# Nanobody design against a Nitrospira carrier domain-containing protein

The target is a carrier domain-containing protein from Nitrospira sp.

Target sequence: MVNNAIEERVREIILERVPKSRKEGLGSTDQLLSGGLLDSLGILDVVTILEQTFDLTVDDEELVPENFESIESISAFIHKKRGAAESGPSKDV

Starting nanobody, numbered sequentially along the chain: QVQLQESGGGLVQAGGSLRLSCAVSGSISSILLMGWYRQAPGKQREFVASIFRVGTALYRDSVKGRFTISRDNAKNTVYLQMNSLKPEDTAVYYCNAEARPRPGSRTLENYWGQGTQVTVSS

A model of the two together, with the target as the first chain:
């Protein structure tokens, strides 16, 4: 499940880090890793910014291509991480 | 202290092969990505190949099909098998490790080797 606010923020982060020629028309399911849009330093940079932006930690086991291959995959991963954190503590109104 | 030791560089004729190795030693919690970058004189450093802990590899387009990256997690060592070498592959090749220095650290650190020269003569 994709949250629009999460996906829009993820899209902004990714668009700043892919080649300019590849930014136009970049879809939420386009392959960032196997499609060559990010190299390993780009992946590190993205992970660092996601951890800061969404106040989360990517566990070692979670840094796998399935979680970071696309904007949609990253967004779903963030949603899952935040849902787990919010489920733990009671959310006050 | 974390140290990266490259080996396997040298001089080779075009069409030849070389195998680079890089061992990571020192106090480090986990190595998430290992890989290789290269830099020719007067040019910017460029990505060559990288490999996740789970074994999935990423390659620069110009080396796909010619280069193969692999890693041995037990030895914290990454390898780059370079086949069908071209003069354009001539560069200093740098080993890179992307890792967390301590358990539970939110910090991801880059560690770099000193580089090994690869020279491909025409």
């Amino acid at each position: 499940m994709v949250n629009n606010a999460i996906e829009e923020r993820v899209r902004e982060i990714i668009l700043e880090r892919v080649p300019k020629s590849r930014k136009e028309g970049l879809g939420s399911t386009d392959q960032l890793l196997s499609g060559g849009l990010l190299d390993s330093l780009g992946i590190l940079d993205v992970v660092t910014i996601l951890e800061q932006t969404f106040d989360l930690t990517v566990d070692d086991e979670e840094l796998v291509p399935e979680n970071f291959e696309s904007i949609e995959s990253i967004s779903a991963f963030i949603h899952k991480k935040r849902g787990a954190a919010e489920s733990g503590p009671s959310k006050d109104v | 202290q974390v140290q990266l030791q490259e080996s396997g560089g040298g001089l080779v004729q075009a069409g030849g092969s070389l195998r680079l190795s890089c061992a990571v030693s020192g106090s480090i919690s986990s190595i998430l990505l290992m890989g290789w970058y290269r830099q020719a004189p007067g040019k910017q450093r460029e990505f060559v190949a990288s490999i996740f802990r789970v074994g999935t590899a990423l390659y620069r387009d110009s080396v796909k099909g010619r280069f193969t990256i692999s890693r041995d997690n037990a030895k914290n060592t990454v390898y780059l098998q370079m086949n069908s070498l071209k003069p354009e592959d001539t560069a200093v090749y740098y080993c890179n490790a992307e890792a967390r220095p301590r358990p539970g650290s939110r910090t991801l650190e880059n560690y770099w080797g000193q580089g090994t020269q690869v020279t491909v003569s025409s």

All structures and binding effects here are computed predictions, and none has been measured.

## S30→T, R53→K and R106→Y

Bottom line on S30→T, R53→K and R106→Y together: much poorer predicted binding than the starting design. In that design, the binder's S30 (CDR1) hydrogen-bonds to target D60, and R53 (CDR2) forms a salt bridge with the same aspartate. R106 (CDR3) pairs with target D55 and hydrogen-bonds to T57. The mutant cannot be placed reliably on the target. Tyrosine gives up a charge pair and lysine has a shorter reach than arginine, but no single replacement can be blamed.

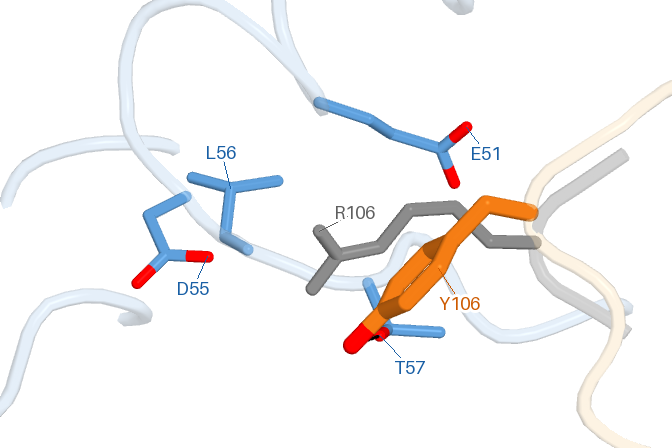
R106→Y near target E51, D55, L56 and T57, with the old side chain gray, the new one orange and target residues blue. Each close-up shows one of several predicted models, with close polar atoms joined by dashes; some don't hold up in repeat predictions, and the text doesn't count them.

## L32→R, V54→L and R100→T

Engagement of the target by the L32→R, V54→L, R100→T mutant is predicted to wane sharply, and no dependable pose emerges. The binder's L32 (CDR1) originally rests against target D60 and L63, while V54 (CDR2) only grazes V64 and P65. R100 (CDR3) forms salt bridges with target E51 and D60 and hydrogen-bonds to the V58 backbone. Short, neutral threonine cannot make those bridges, and arginine is an awkward neighbour for a leucine, so either could contribute.

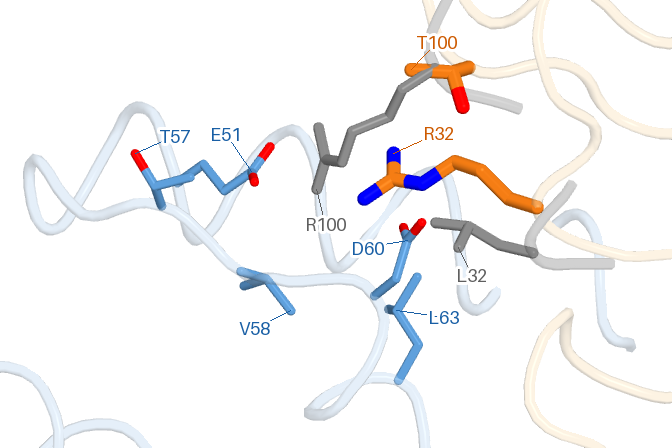
L32→R and R100→T, with target E51, T57, V58, D60 and L63.

## V54→Y

For the V54→Y mutant, the predicted strength of binding shrinks. Where the CDR2 valine skims target V64 and P65, the tyrosine lies against E61. An aromatic ring beside a charged side chain may simply gain little, though the contacts don't explain an actual loss. The starting design remains the running best.

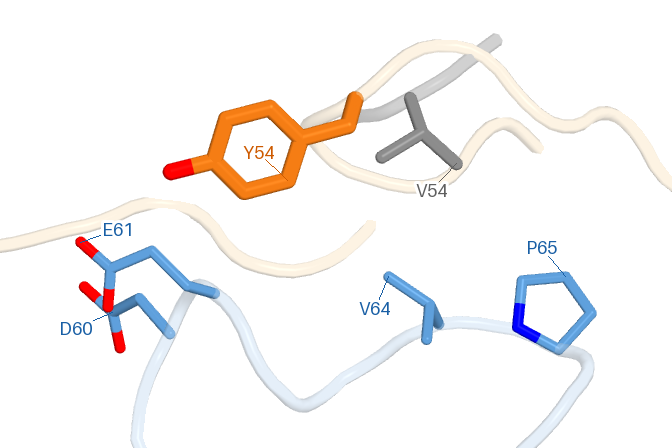
V54→Y, with target D60, E61, V64 and P65.

## L58→A

Bottom line on L58→A: far poorer computed binding, with no trustworthy model of the complex. The binder's L58, in CDR2, packs against L33 on a target helix. Alanine cuts that side chain back to a methyl group. With the surrounding residues as they are, this probably leaves a hydrophobic patch underfilled.

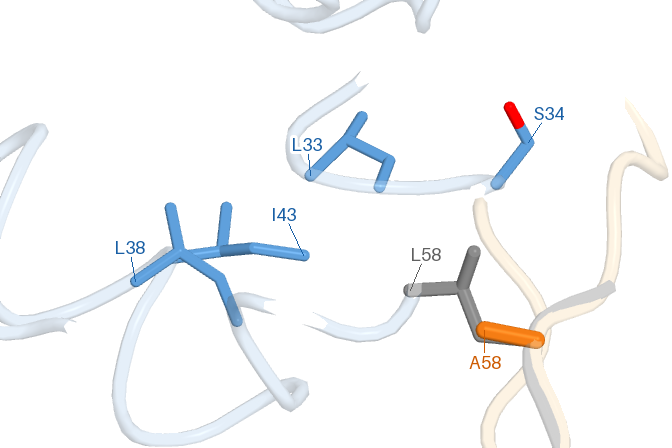
L58→A laid onto the earlier design's pose, with target L33, S34, L38 and I43.

## L32→I, L33→Y and L58→F

With L32→I, L33→Y and L58→F, modelled engagement of the target falls steeply and the binding pose becomes uncertain. All three binder leucines make packing contacts: L32 with target D60 and L63, L33 (also CDR1) with target S40, I43 and L63, and L58 with target L33. The replacements stay largely hydrophobic but alter branching or add rings. Poor shape matching is a plausible cause, although I can't assign it to one position.

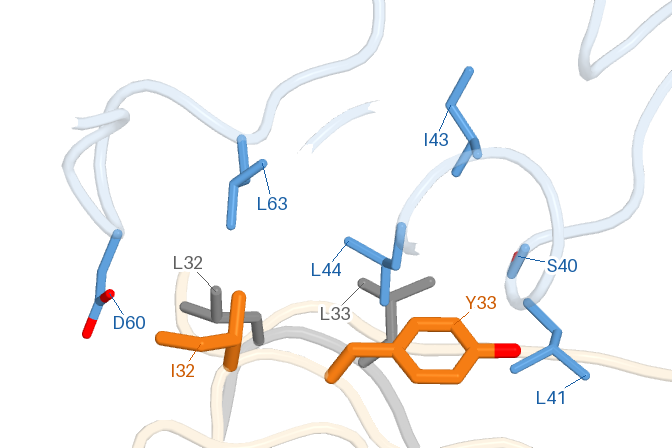
L33→Y and L32→I, with target S40, L41, I43, L44, D60 and L63.

## S30→P, R53→D and T56→D

For the S30→P, R53→D, T56→D mutant, the expected strength of binding shrinks drastically, and the model finds no convincing placement. Proline lacks the hydroxyl that binder S30 offers target D60. Aspartate at 53 turns a salt bridge with D60 into a likely repulsion, and another replaces the CDR2 threonine that sits against target P65. Extra negative charge near an acidic surface is a reasonable suspect, but its effect isn't isolated.

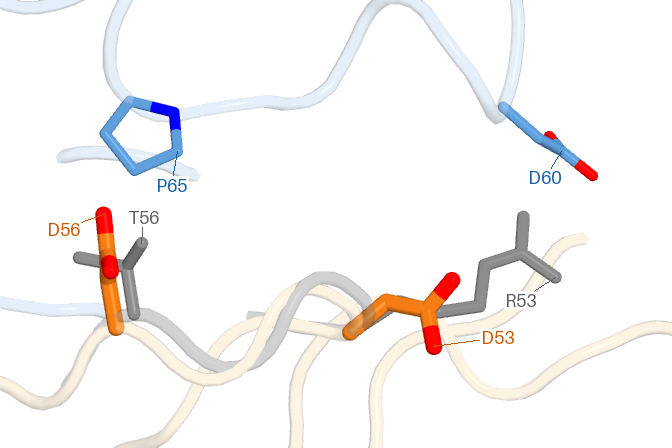
T56→D and R53→D, with target D60 and P65.

## R53→Y

Bottom line on R53→Y: poorer predicted binding. The tyrosine lies against target D60 and E61, but the salt bridge is gone. Elsewhere, binder L33 picks up target L44 and binder V54 picks up E61. Meanwhile, binder L32 leaves D60, framework F47 leaves target D39, and framework Y37 loses its hydrogen bond to the target's L41 backbone. The new packing apparently cannot repay these losses.

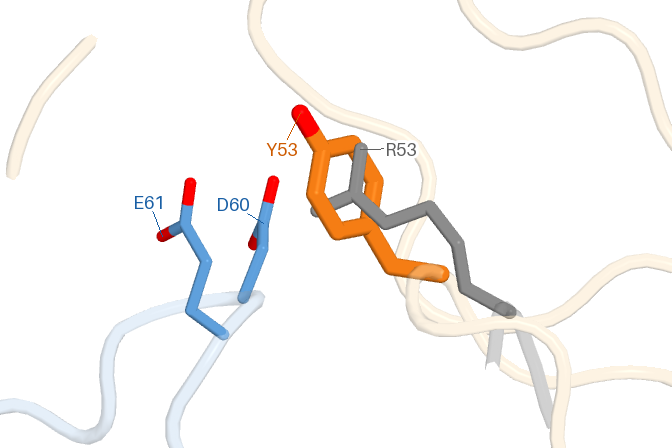
R53→Y, with target D60 and E61.

## R53→F

Engagement of the target by the R53→F mutant wanes severely in the prediction, leaving no credible pose. Phenylalanine offers target D60 neither a positive charge nor a polar group. It differs from tyrosine only by a hydroxyl, so the two single replacements suggest that this position prefers some polarity, and ideally a cation.

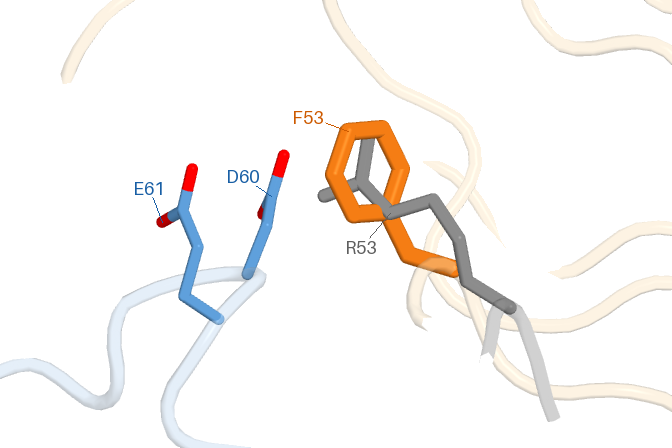
R53→F, with target D60 and E61.

## F52→N

For the F52→N mutant, the computed strength of binding shrinks greatly, and the complex cannot be modelled with confidence. The binder's F52, in CDR2, packs against target L33, L63 and P65. Asparagine is smaller and polar, so it probably leaves this greasy surface uncovered while offering an amide that those side chains cannot hydrogen-bond to.

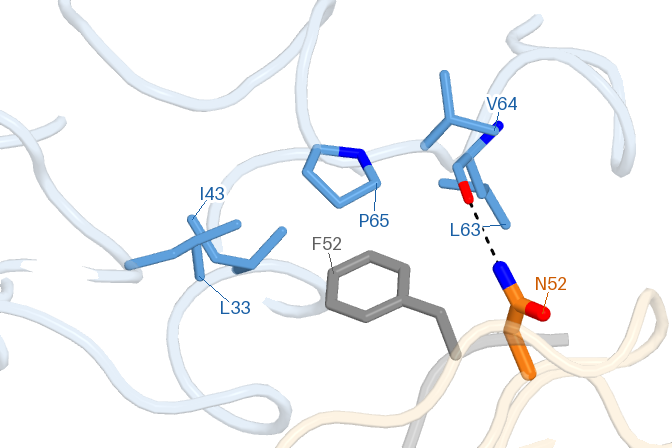
F52→N, with target L33, I43, L63, V64 and P65.

## R53→H, R100→E and N110→M

Bottom line on R53→H, R100→E and N110→M: much poorer modelled binding, without a reliable pose. Mostly neutral histidine is a weak stand-in for the arginine paired with target D60, and glutamate at 100 reverses the charge facing target E51 and D60. The binder's N110, in CDR3, only brushes target L41 and L44. Losing both arginines could account for the result, which says little about the methionine.

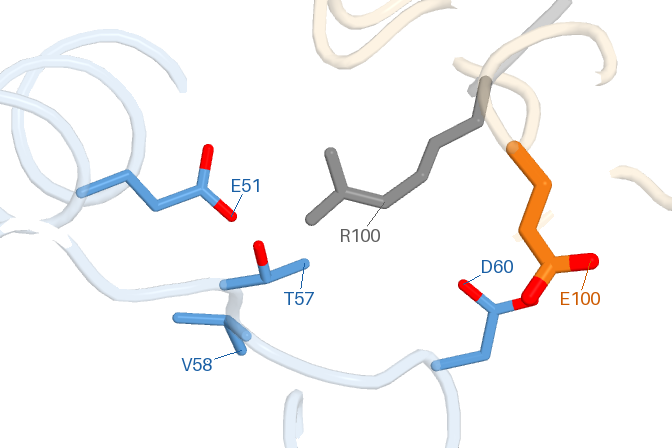
R100→E laid onto the earlier design's pose, with target E51, T57, V58 and D60.

## N110→V

Engagement of the target by the N110→V mutant is predicted to intensify. In place of the asparagine's glancing contact, the valine packs properly against target L41. That helical leucine already meets the binder's framework Y37 and W112, so a compact nonpolar side chain likely extends an existing hydrophobic cluster. This mutant becomes the running best, and V110 is carried forward.

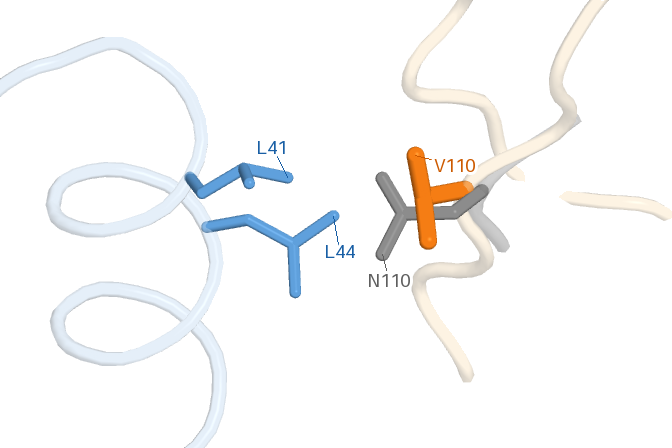
N110→V, with target L41 and L44.

## L32→F

For the L32→F mutant, the predicted strength of binding grows over the running best. The leucine touches target D60 and L63, whereas the phenylalanine keeps only L63. Binder L33 also loses target L63, and binder R106 loses its packing against target L56. The ring may cover L63 more effectively, but these contacts alone don't explain the gain. F32 joins V110 in the running best.

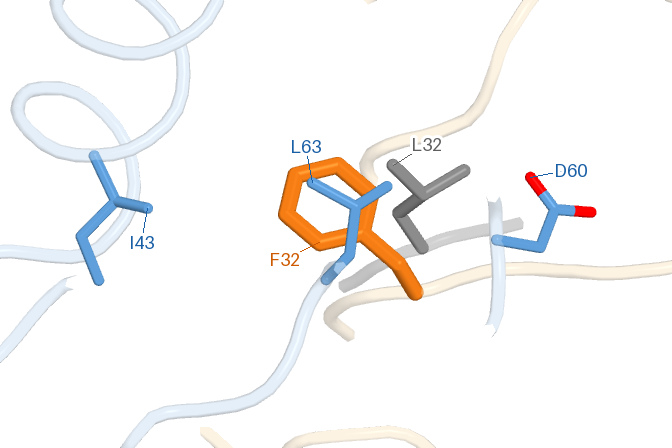
L32→F, with target I43, D60 and L63.

## L58→A with F32 and V110

Bottom line on L58→A in this background: far poorer computed binding than the running best. This time there is a usable pose, and the alanine still touches target L33. Binder S30 even gains packing against target D60, and F32 reaches target I43 and V47. My inference is that a methyl group covers target L33 too thinly when nothing nearby makes up the volume. The running best keeps L58.

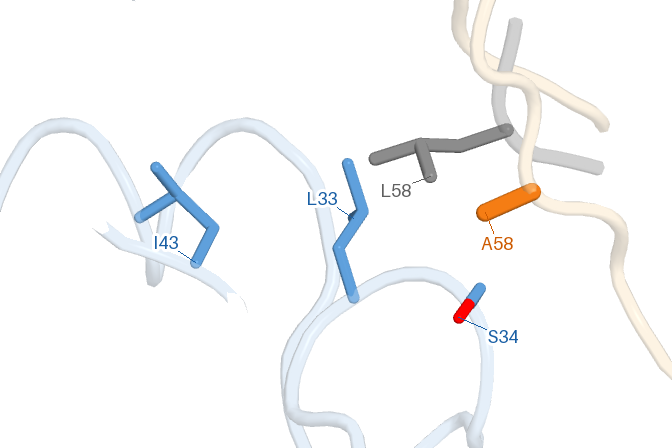
L58→A, with target L33, S34 and I43.

## E98→Q

Modelled engagement of the target by the E98→Q mutant wanes sharply. The CDR3 glutamate hydrogen-bonds to target S40 and packs against S40 and L44. Glutamine keeps the hydrogen bond and the L44 contact, and both it and binder Y37 gain bonds to the S40 backbone. These contacts leave the drop unexplained. One possibility is that the charged carboxylate is a much stronger acceptor here than a neutral amide.

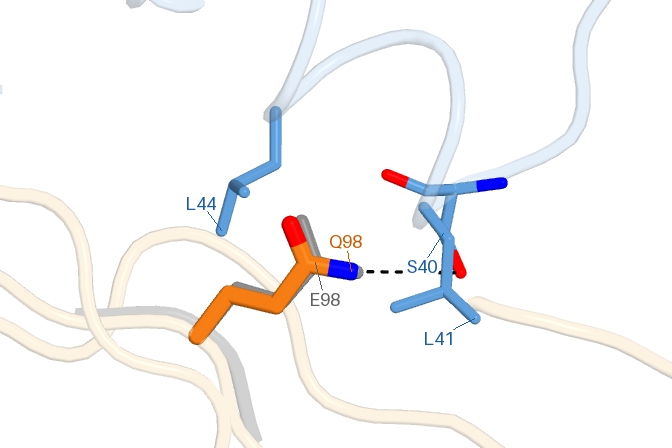
E98→Q, with target S40, L41 and L44.

## T56→I

For the T56→I mutant, the expected strength of binding shrinks. Threonine and isoleucine both sit against target P65, so the larger CDR2 side chain finds no new partner. The contacts give no clear cause, though threonine's smaller size or its hydroxyl may suit this spot. T56 stays.

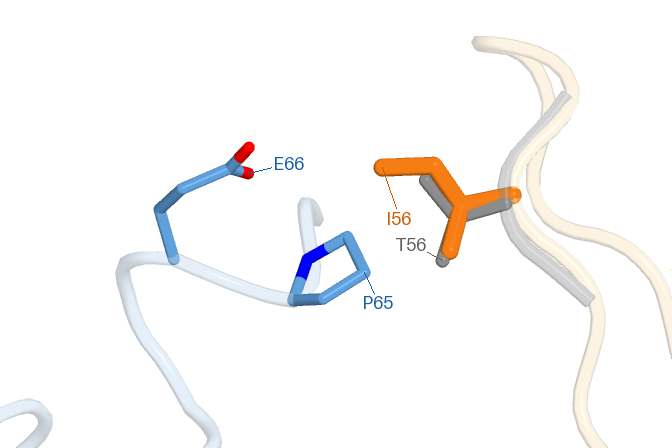
T56→I, with target P65 and E66.

## S30→Y, F52→W and L58→A

Bottom line on S30→Y, F52→W and L58→A together: improved predicted binding. In the running best, binder S30 hardly reaches target D60, while tyrosine hydrogen-bonds to its backbone and packs against D60 and L63. Binder F52 covers target L33, V64 and P65, and tryptophan adds I43, L63 and F68. A58 still touches target L33, and binder Y37 gains a hydrogen bond to the target's S40 backbone.

L58→A alone is strongly unfavorable in the predictions, so context matters. The larger W52 shares target L33 with it and may fill space that the leucine vacates. Neither aromatic replacement is tested alone, however, so the credit belongs to the set. All three enter the running best.

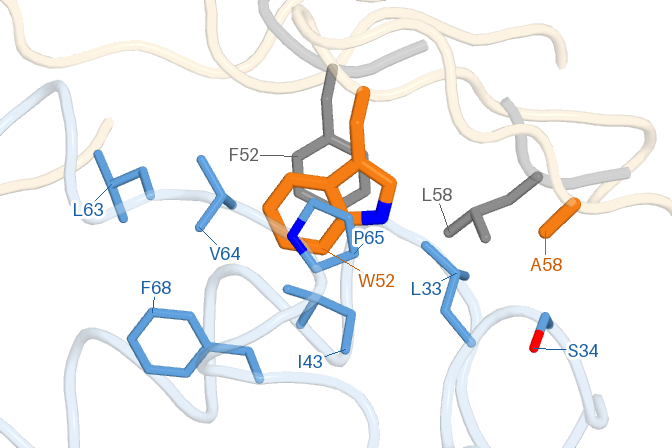
F52→W and L58→A, with target L33, S34, I43, L63, V64, P65 and F68.

## T56→I, R100→E and E109→S

With T56→I, R100→E and E109→S, predicted engagement of the target drops steeply and no dependable pose remains. In the running best, binder T56 rests on target P65, R100 pairs with target E51 and hydrogen-bonds to the V58 backbone, and E109 (CDR3) just grazes target L44. Glutamate at 100 would face a like charge and cannot donate that hydrogen bond. It is a likely contributor, but T56→I is also unfavorable alone in the earlier background. None of the three is kept.

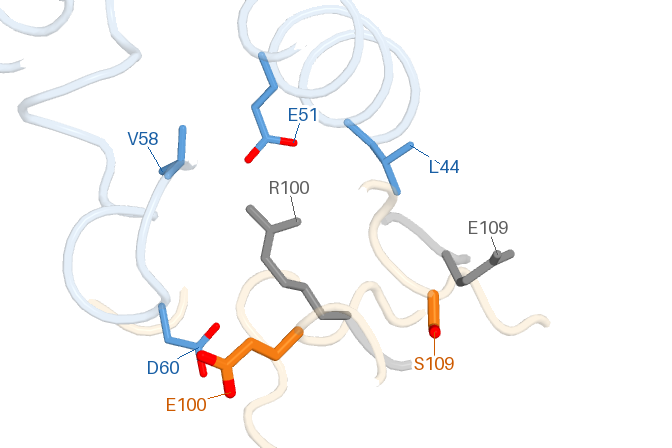
R100→E and E109→S laid onto the earlier design's pose, with target L44, E51, V58 and D60.

## The overall best design

The best design carries S30→Y, L32→F, F52→W, L58→A and N110→V. Its predicted binding is far better than the starting nanobody's, and its interface is modelled with confidence.

Final sequence: QVQLQESGGGLVQAGGSLRLSCAVSGSISYIFLMGWYRQAPGKQREFVASIWRVGTAAYRDSVKGRFTISRDNAKNTVYLQMNSLKPEDTAVYYCNAEARPRPGSRTLEVYWGQGTQVTVSS

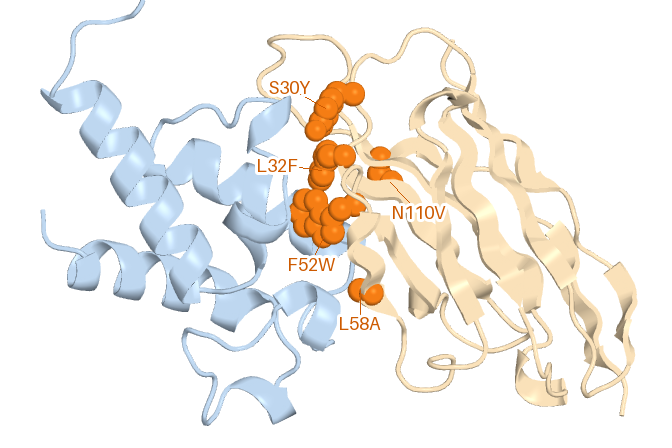
The whole final complex, with the target pale blue, the binder pale orange and side chains that differ from the start as orange spheres.

## What this target wants from a binder

The predictions favor broad hydrophobic coverage of target L33, I43, L63, V64, P65 and F68. That calls for a large aromatic at binder position 52, with phenylalanine at 32 and, in the best combination, tyrosine at 30. Position 58 prefers leucine in the F52 designs and accepts alanine alongside W52 and Y30.

Along the target helix carrying L41, L44 and V47, the models favor nonpolar packing from binder L108, V110 and W112. Binder Y37 and E98 supply hydrogen bonds around target S40, and position 98 prefers glutamate to glutamine.

Near the target's acidic residues, the predictions favor keeping the binder's arginines. R100 pairs with target E51, and R106 hydrogen-bonds to T57, although both are only replaced in combinations. R53 makes no clear contact in the final model, yet every earlier mutant that replaces it fares worse.

The changes to avoid, on these predictions, are negative charge facing target E51 or D60, a small polar residue at binder 52, and uncompensated trimming at 58. Tyrosine at 54 and isoleucine at 56 are also disfavored, so added bulk appears to help only where the target offers a matching surface.